Scientist: How does a nanobody grip a surface where aromatic rings and a proline lie among acidic side chains? It has to cover the greasy parts while leaving the charges with partners or water. The target is a DUF952 domain-containing protein from Spirosomataceae.

Target sequence: MATIYHITTKDWWATFENLDYYESPTFNEETFIHLSTTEQVSGVLERYYAGQTNLLKLHVDTEKLSAALKYEQATNNEYFPHLYGRLNKSAVLVVEFI

Starting nanobody: QVKLQESGGGLVQPGESLTLSCAVSVRISSFSVLGWYRQAPGKQREMVASIFKNGRTNYLDSVKGRFTVSRDNTKNTVKLQMNSLKPEDTAIYYCNAIKSKRPGYDMYWGQGTQVTVSS

The two are predicted to dock like this:
Amino acid sequence: MATIYHITTKDWWATFENLDYYESPTFNEETFIHLSTTEQVSGVLERYYAGQTNLLKLHVDTEKLSAALKYEQATNNEYFPHLYGRLNKSAVLVVEFI
Amino acid sequence: QVKLQESGGGLVQPGESLTLSCAVSVRISSFSVLGWYRQAPGKQREMVASIFKNGRTNYLDSVKGRFTVSRDNTKNTVKLQMNSLKPEDTAIYYCNAIKSKRPGYDMYWGQGTQVTVSS
């Protein structure tokens, strides 16, 4: 089992409360959802979410994903997991308030 | 600096209509999602309506068919048309905008406008 993470807000996550899937706010523009490995999470929070409150860290089981997962080069030439499809909630192990 | 300012709230009778408007200090075409949330006393804030950059919309189930979200890129405004209002719609309504930082997002909130539907 490999666990990767997605950072979102409490209010945005709640909009999918009655659905069996989740989309990030930019999914319709980018066609994929940004995720992070364990080692990448702190950098993502610092670079992109500094000063924000009501954040959630979703713990995602890569073996339960229904959409294709690709590791692609992005910011700082690091390879980040990109999920090309909706995030099935059955792959979300933990919803952690941070 | 992004600022959102709501207007159009007030006191109405059941079955009446209100239009909420949100003035945005920057071009709204740059936001991935624009929309409206509401919070009633003692309740958690909930999404009411969202409009995406591509024009797709989402609505809270209890407001579908009664509420319509729209945007006017020329006037830099987001509107919520609220028809057939019910006492259960009583809340502070907040304008919301989400901007992508690729990756990551910023959420921006207005100060809120009160909508009261008499019971």

Colleague: Every structure and outcome here is computed, and none comes from a measurement. Numbering runs sequentially along each chain, without an antibody scheme. In the starting model, all three CDR loops and part of the framework meet a site that includes the target's Trp12, Pro25, Tyr48 and Tyr49, along with its acidic Asp11, Glu23, Glu29 and Glu30.

Scientist: The first round is V33R, in CDR1. What happens?

Colleague: It is predicted to be very harmful. The binder's Val33 rests against the target's Trp12 and Pro25, and with arginine the model finds no reliable binding arrangement. A long, charged side chain probably fits poorly against those nonpolar rings.

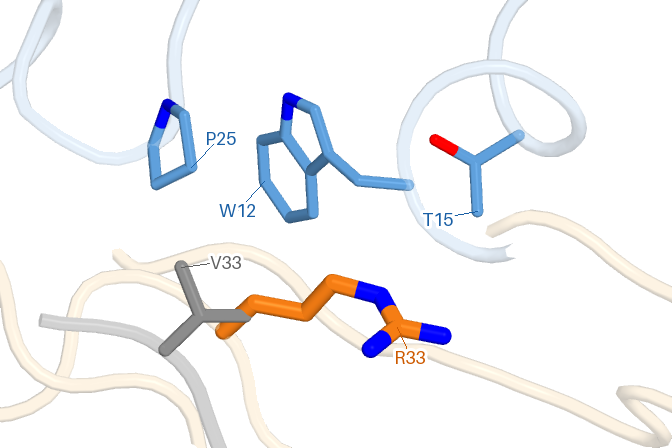
V33R beside target Trp12, Thr15 and Pro25, with the old side chain gray, the new one orange and target residues blue. Dashes in these pictures mark polar contacts in a single prediction; the text follows the consensus of the predictions, so the two can differ.

Scientist: What about D106P, in CDR3?

Colleague: This mutation is also predicted to be very harmful. Asp106 hydrogen-bonds to the target's Gln52, while the proline variant cannot be placed with confidence. Proline restricts the backbone and removes its amide hydrogen, so it may distort the loop.

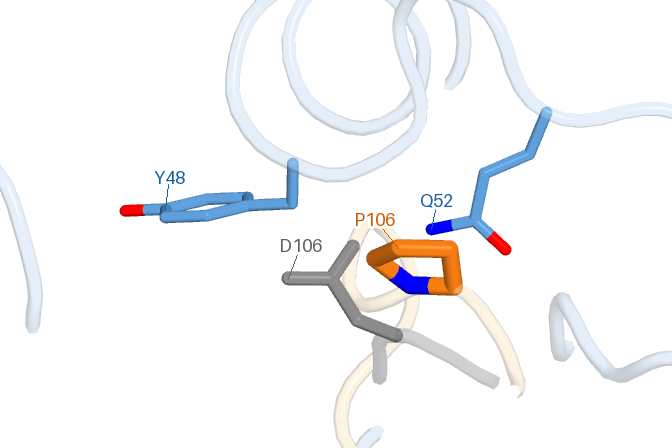
D106P laid onto the earlier pose, near target Tyr48 and Gln52.

Scientist: And K53Y, in CDR2?

Colleague: Strongly harmful, the prediction says. Lys53 lies against the target's Glu29 and forms a salt bridge with it. Tyrosine leaves the pose uncertain, plausibly because a bulky neutral ring cannot replace a flexible cation beside that carboxylate.

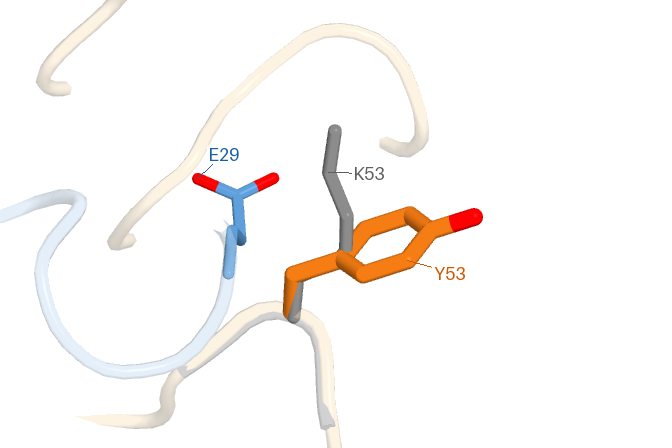
K53Y laid onto the earlier pose, near target Glu29.

Scientist: How does S100L, in CDR3, fare?

Colleague: It is predicted to be very harmful. Ser100 sits against the target's Thr26, and no trustworthy complex emerges with leucine. There may be too little room for a larger, greasy group at this polar spot.

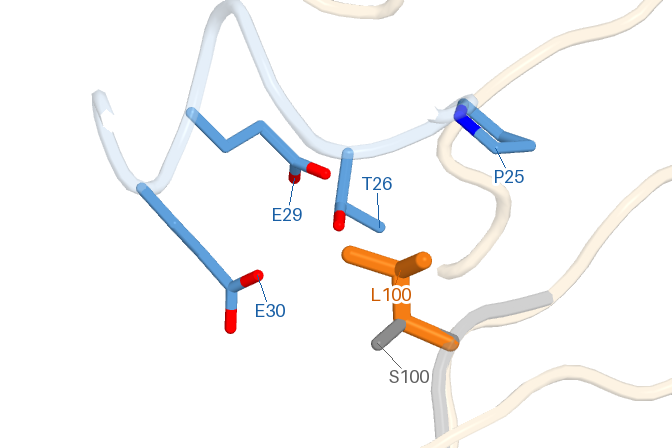
S100L laid onto the earlier pose, near target Pro25, Thr26, Glu29 and Glu30.

Scientist: What does Y105G do, further along CDR3?

Colleague: The predicted effect is severely harmful. Tyr105 covers the target's Ser24, Pro25, Thr26 and Tyr49 and hydrogen-bonds to Ser24, while its backbone bonds to Tyr49 and Gln52. The glycine variant has no dependable pose. Removing the ring probably both empties that space and loosens the loop.

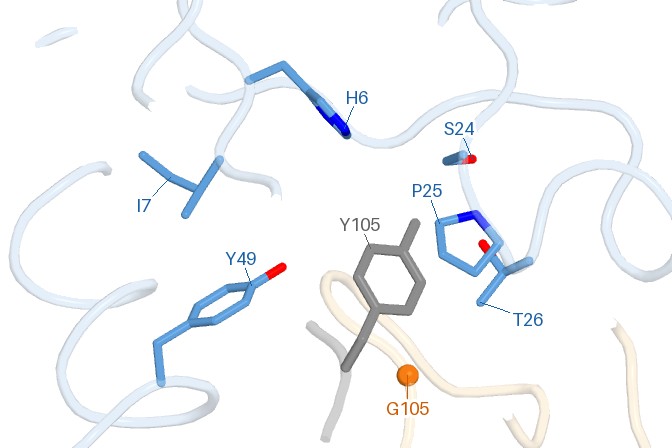
Y105G among target Ser24, Pro25, Thr26 and Tyr49.

Scientist: And K101N, in the same loop?

Colleague: It is predicted to be helpful, and replaces the starting design as the running best. Like lysine, Asn101 leans on the target's Tyr48 and hydrogen-bonds to its backbone. Elsewhere, binder Met107 gains contact with target Asp11, while Ser100 parts from target Thr26 and Tyr105 stops packing against target Tyr49. A shorter side chain may make the same bond with less loss of freedom, though the contacts alone don't explain the gain.

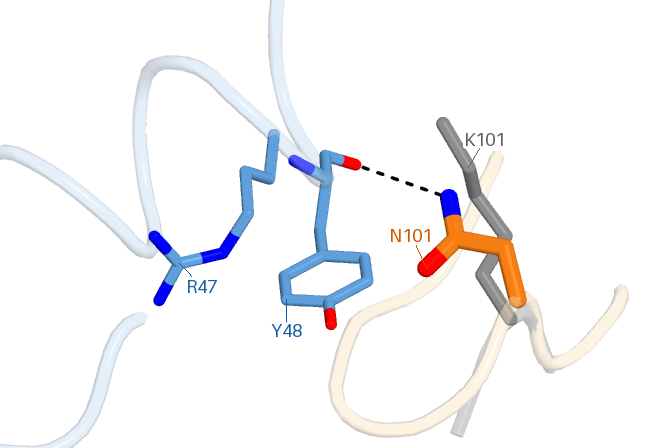
K101N beside target Arg47 and Tyr48.

Scientist: What comes of G104N, also in CDR3?

Colleague: That is predicted to be very harmful. Gly104 only grazes the target's Tyr48 and Tyr49, yet with asparagine the binder has no convincing placement. The loop may need glycine's small size or its unusual backbone angles.

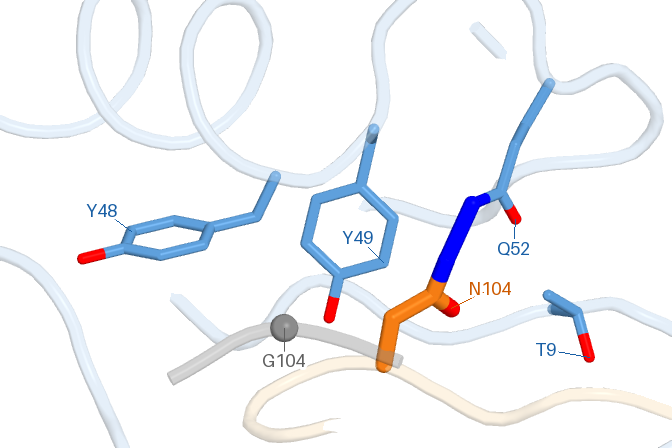
G104N near target Thr9, Tyr48, Tyr49 and Gln52.

Scientist: How about T57L, in CDR2?

Colleague: The mutation is predicted to be helpful, and joins K101N in the running best. Neither threonine nor leucine makes lasting contact with the target, and binder Met107 loses its contact with target Asp11. The interface doesn't account for this result.

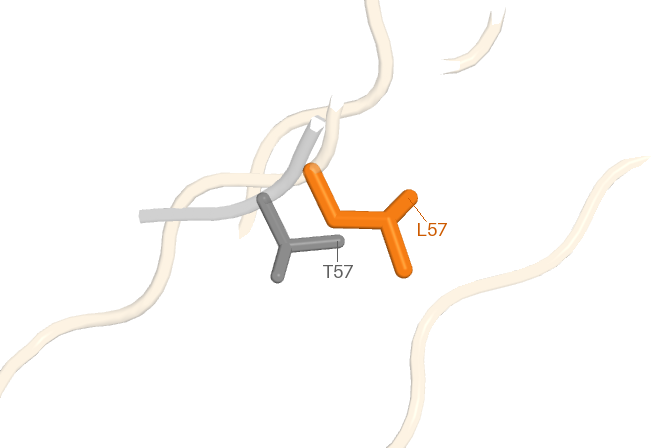
T57L, with no target residue close enough to be drawn.

Scientist: Back in CDR3, what does Y105F do?

Colleague: It is predicted to be very helpful and is carried forward. Just before the change, Tyr105 lies against the target's His6, Ser24, Pro25 and Thr26, with a hydrogen bond to Ser24. Phe105 gives up that bond and nestles against Thr8, Thr9, Pro25 and Tyr49, keeping the backbone bonds to Tyr49 and Gln52. Without its hydroxyl, the ring seems free to settle into a better-fitting position.

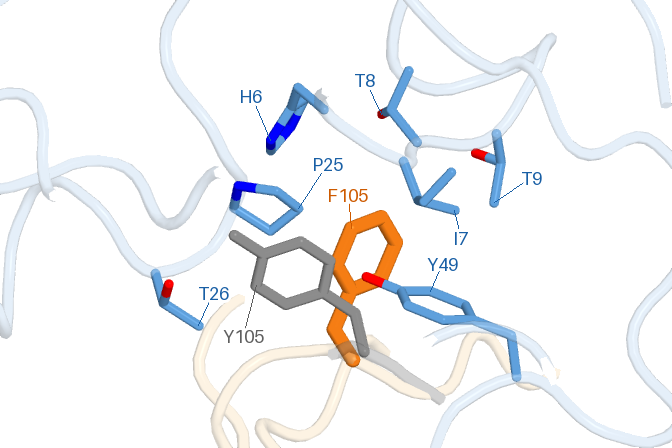
Y105F among target His6, Thr8, Thr9, Pro25, Thr26 and Tyr49.

Scientist: And R56T, in CDR2?

Colleague: It is predicted to be harmless but no improvement, so arginine stays. Arg56 forms a salt bridge with the target's Glu23 and a hydrogen bond with Asn28, but also sits near the target's positive Arg86. Threonine keeps no steady contact. Losing the attractions may be offset by relief from the repulsion.

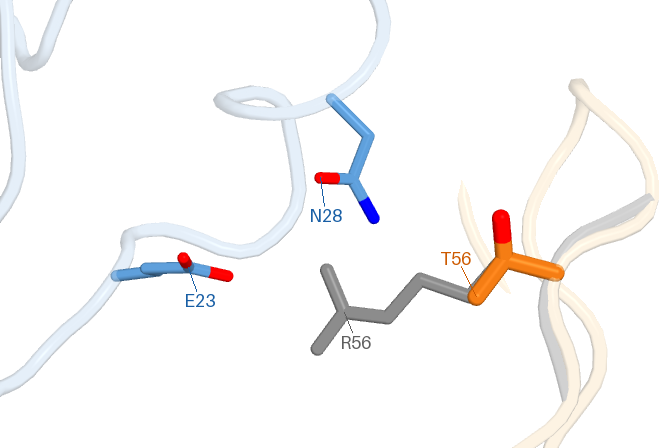
R56T near target Glu23 and Asn28.

Scientist: What about S32N, in CDR1?

Colleague: Harmless in the prediction, leaving the running best unchanged. Asn32 preserves serine's hydrogen bond to the target's Glu29, and both it and binder Ser100 pick up contact with target Thr26. Meanwhile the binder loses Lys53's salt bridge to Glu29, Arg56's bond to target Asn28 and Phe105's packing against target Tyr49. These changes may cancel, which also suggests that the lost salt bridge alone doesn't explain K53Y.

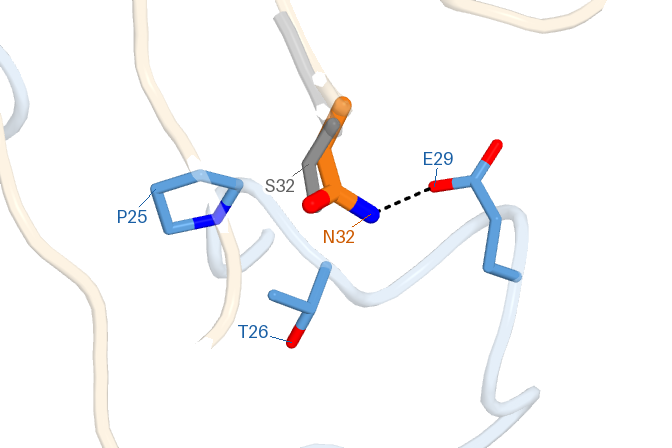
S32N beside target Pro25, Thr26 and Glu29.

Scientist: How does F52Y, in CDR2, compare?

Colleague: It is predicted to be neutral and isn't kept. Either ring rests against the target's Trp12 and Asn28. The added hydroxyl appears to be accommodated without finding a partner.

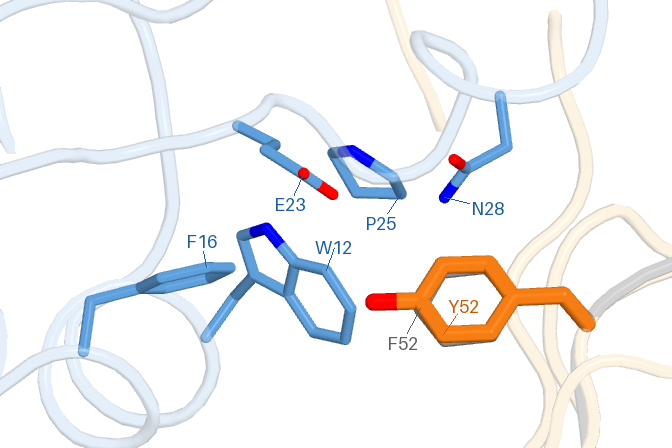
F52Y near target Trp12, Phe16, Glu23, Pro25 and Asn28.

Scientist: What happens with V33M, in CDR1?

Colleague: This one is predicted to be harmful. Where valine fits against the target's Trp12 and Pro25, methionine merely brushes Trp12, and binder Arg56 loses its bond to target Asn28. Together with V33R, this suggests that the position needs a compact shape as well as nonpolar character.

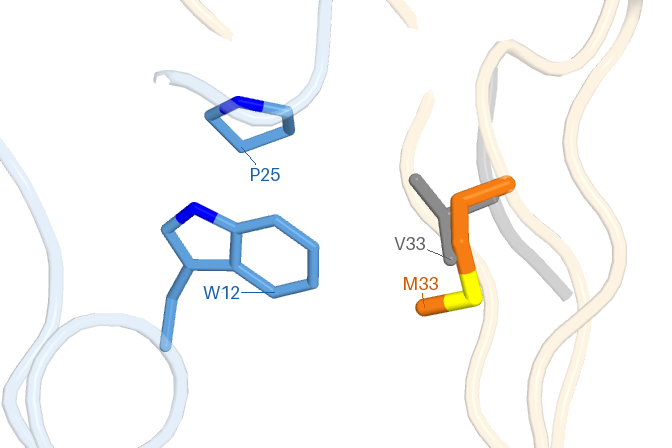
V33M beside target Trp12 and Pro25.

Scientist: And F105L, in CDR3?

Colleague: A large harmful effect is predicted. Leucine retains contact with the target's Pro25 and the backbone bond to Gln52, but loses Thr8, Thr9 and Tyr49. Given the glycine and tyrosine results, this pocket seems to want a broad, flat ring, preferably without a polar tip.

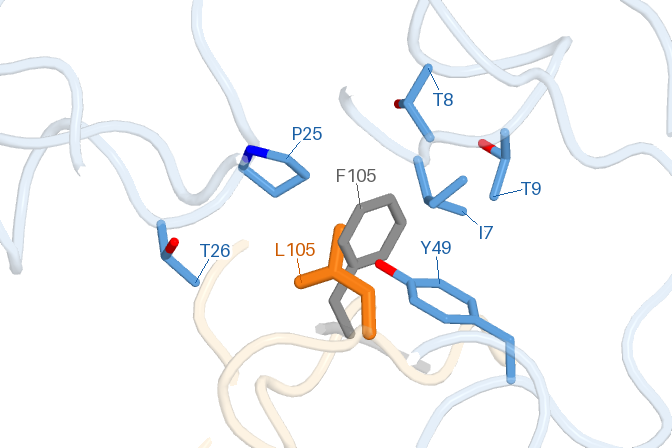
F105L among target Thr8, Thr9, Pro25 and Tyr49.

Scientist: What does I98L do, at the start of CDR3?

Colleague: It is predicted to be very harmful. Both isomers touch the target's Trp12 and Pro25, but with leucine, binder Arg56 loses its bond to target Asn28 and Phe105 its packing against target Tyr49. Moving the side chain's branch may shift how the whole binder sits, although these contacts hardly explain so large an effect.

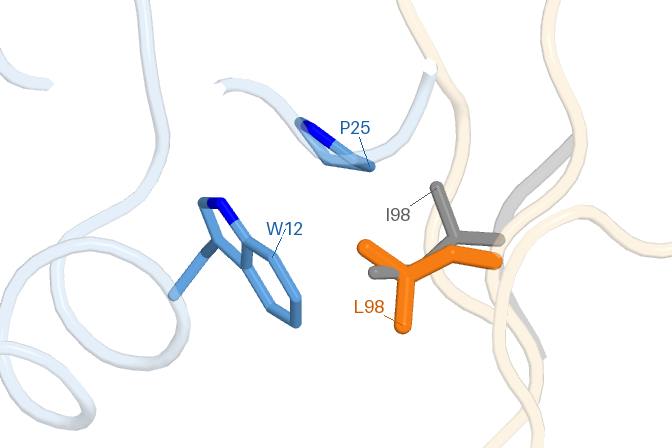
I98L beside target Trp12 and Pro25.

Scientist: How about S32R, in CDR1?

Colleague: Very harmful, according to the prediction. Ser32 hydrogen-bonds to the target's Glu29, whereas the arginine variant yields no reliable complex. Since asparagine is tolerated, arginine is probably too large here, even with acidic neighbours to attract it.

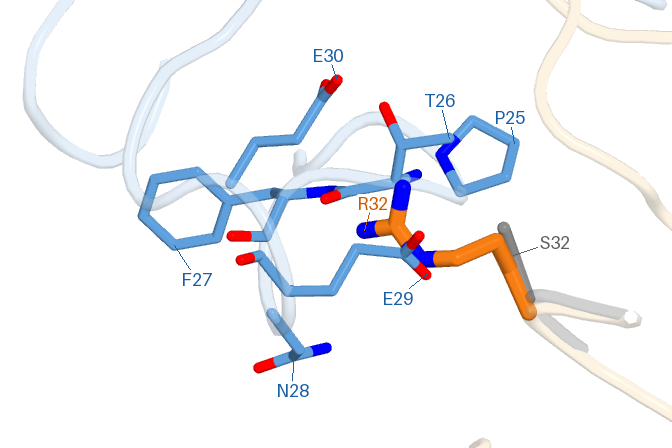
S32R laid onto the earlier pose, near target Thr26, Asn28, Glu29 and Glu30.

Scientist: And D106Y, in CDR3?

Colleague: The mutation is predicted to be harmless, with no gain, so aspartate remains. Tyrosine trades the hydrogen bond to the target's Gln52 for packing against the same residue. Neither the charge nor that bond seems essential, which supports a backbone explanation for D106P.

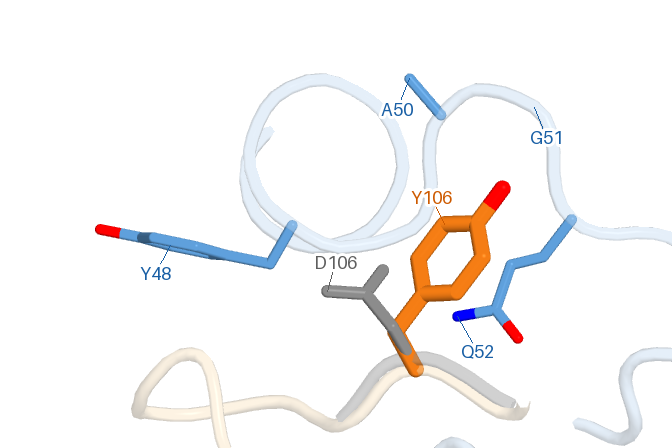
D106Y near target Tyr48, Ala50, Gly51 and Gln52.

Scientist: What comes of R102G, in the same loop?

Colleague: It is predicted to be helpful and enters the running best. Arg102 makes a salt bridge with the target's Glu30, while glycine only skims Glu30 and His34. The contacts don't explain the improvement. Perhaps glycine eases the loop's turn, or the salt bridge fails to repay the cost of immobilizing arginine and stripping away its water.

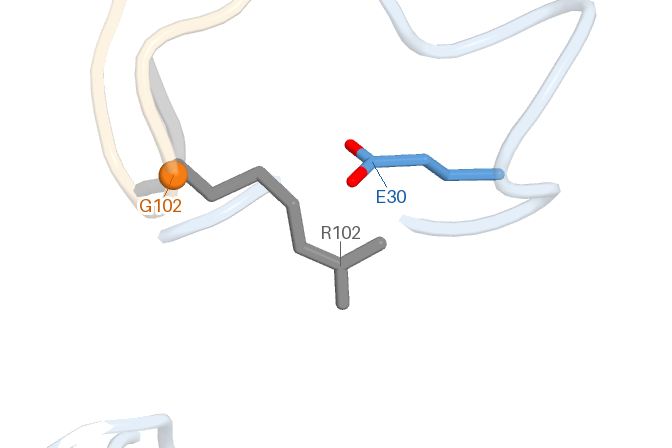
R102G beside target Glu30.

Scientist: And N101H, next door?

Colleague: That is predicted to be harmful, so asparagine stays. Histidine still leans on the target's Tyr48 but lacks the bond to its backbone that both lysine and asparagine make, which may explain the setback. Other packing shifts too: binder Arg56 gains target Asn28, Phe105 exchanges target Tyr49 for Trp12, and binder Tyr37 loses target Thr15.

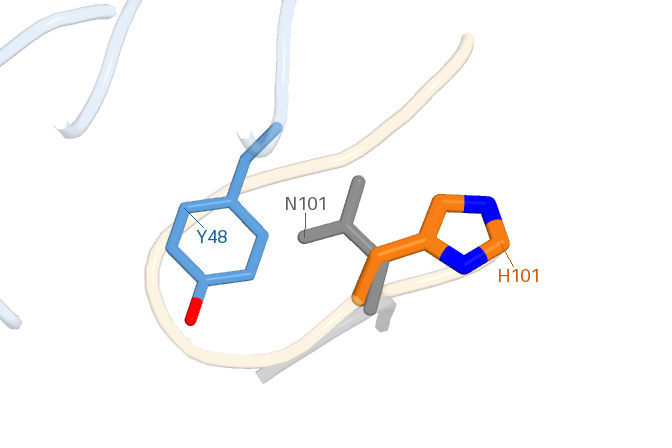
N101H beside target Tyr48.

Scientist: Which design comes out best overall?

Colleague: The one carrying T57L/K101N/R102G/Y105F. It is predicted to be far better than the start, and its interface is modelled with confidence.

Final sequence: QVKLQESGGGLVQPGESLTLSCAVSVRISSFSVLGWYRQAPGKQREMVASIFKNGRLNYLDSVKGRFTVSRDNTKNTVKLQMNSLKPEDTAIYYCNAIKSNGPGFDMYWGQGTQVTVSS

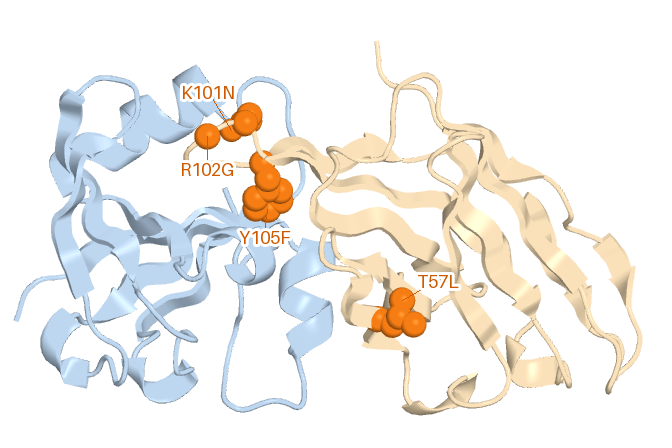
The whole final complex, with the target pale blue, the binder pale orange and the T57L/K101N/R102G/Y105F side chains as orange spheres.

Scientist: So what does this target want from a binder?

Colleague: The predictions favor closely fitted nonpolar side chains at the centre. The binder's Val33 and Ile98, both branched near the backbone, cover the target's Trp12 and Pro25, with phenylalanine or tyrosine alongside at binder position 52. At 105, phenylalanine is preferred, lying against the target's Thr8, Thr9, Pro25 and Tyr49.

Around that centre, they favor a small hydrogen-bonding residue at binder position 32 and lysine at 53, both facing target Glu29, plus asparagine at 101 for the backbone of target Tyr48. CDR3 does best with serine at 100 and glycine at 102 and 104, and leucine at 57 helps for unclear reasons. The framework's Tyr37, Arg45, Met47 and Trp109 meet the target helix bearing Asp11 and Thr15, though no round tests them.

The predictions disfavor long side chains at binder position 33, arginine at 32, tyrosine at 53, leucine at 98 or 100, histidine at 101, asparagine at 104, loss of the ring at 105 and proline at 106. The charges at 56, 102 and 106 each appear dispensable, so shape and loop geometry deserve attention before extra salt bridges.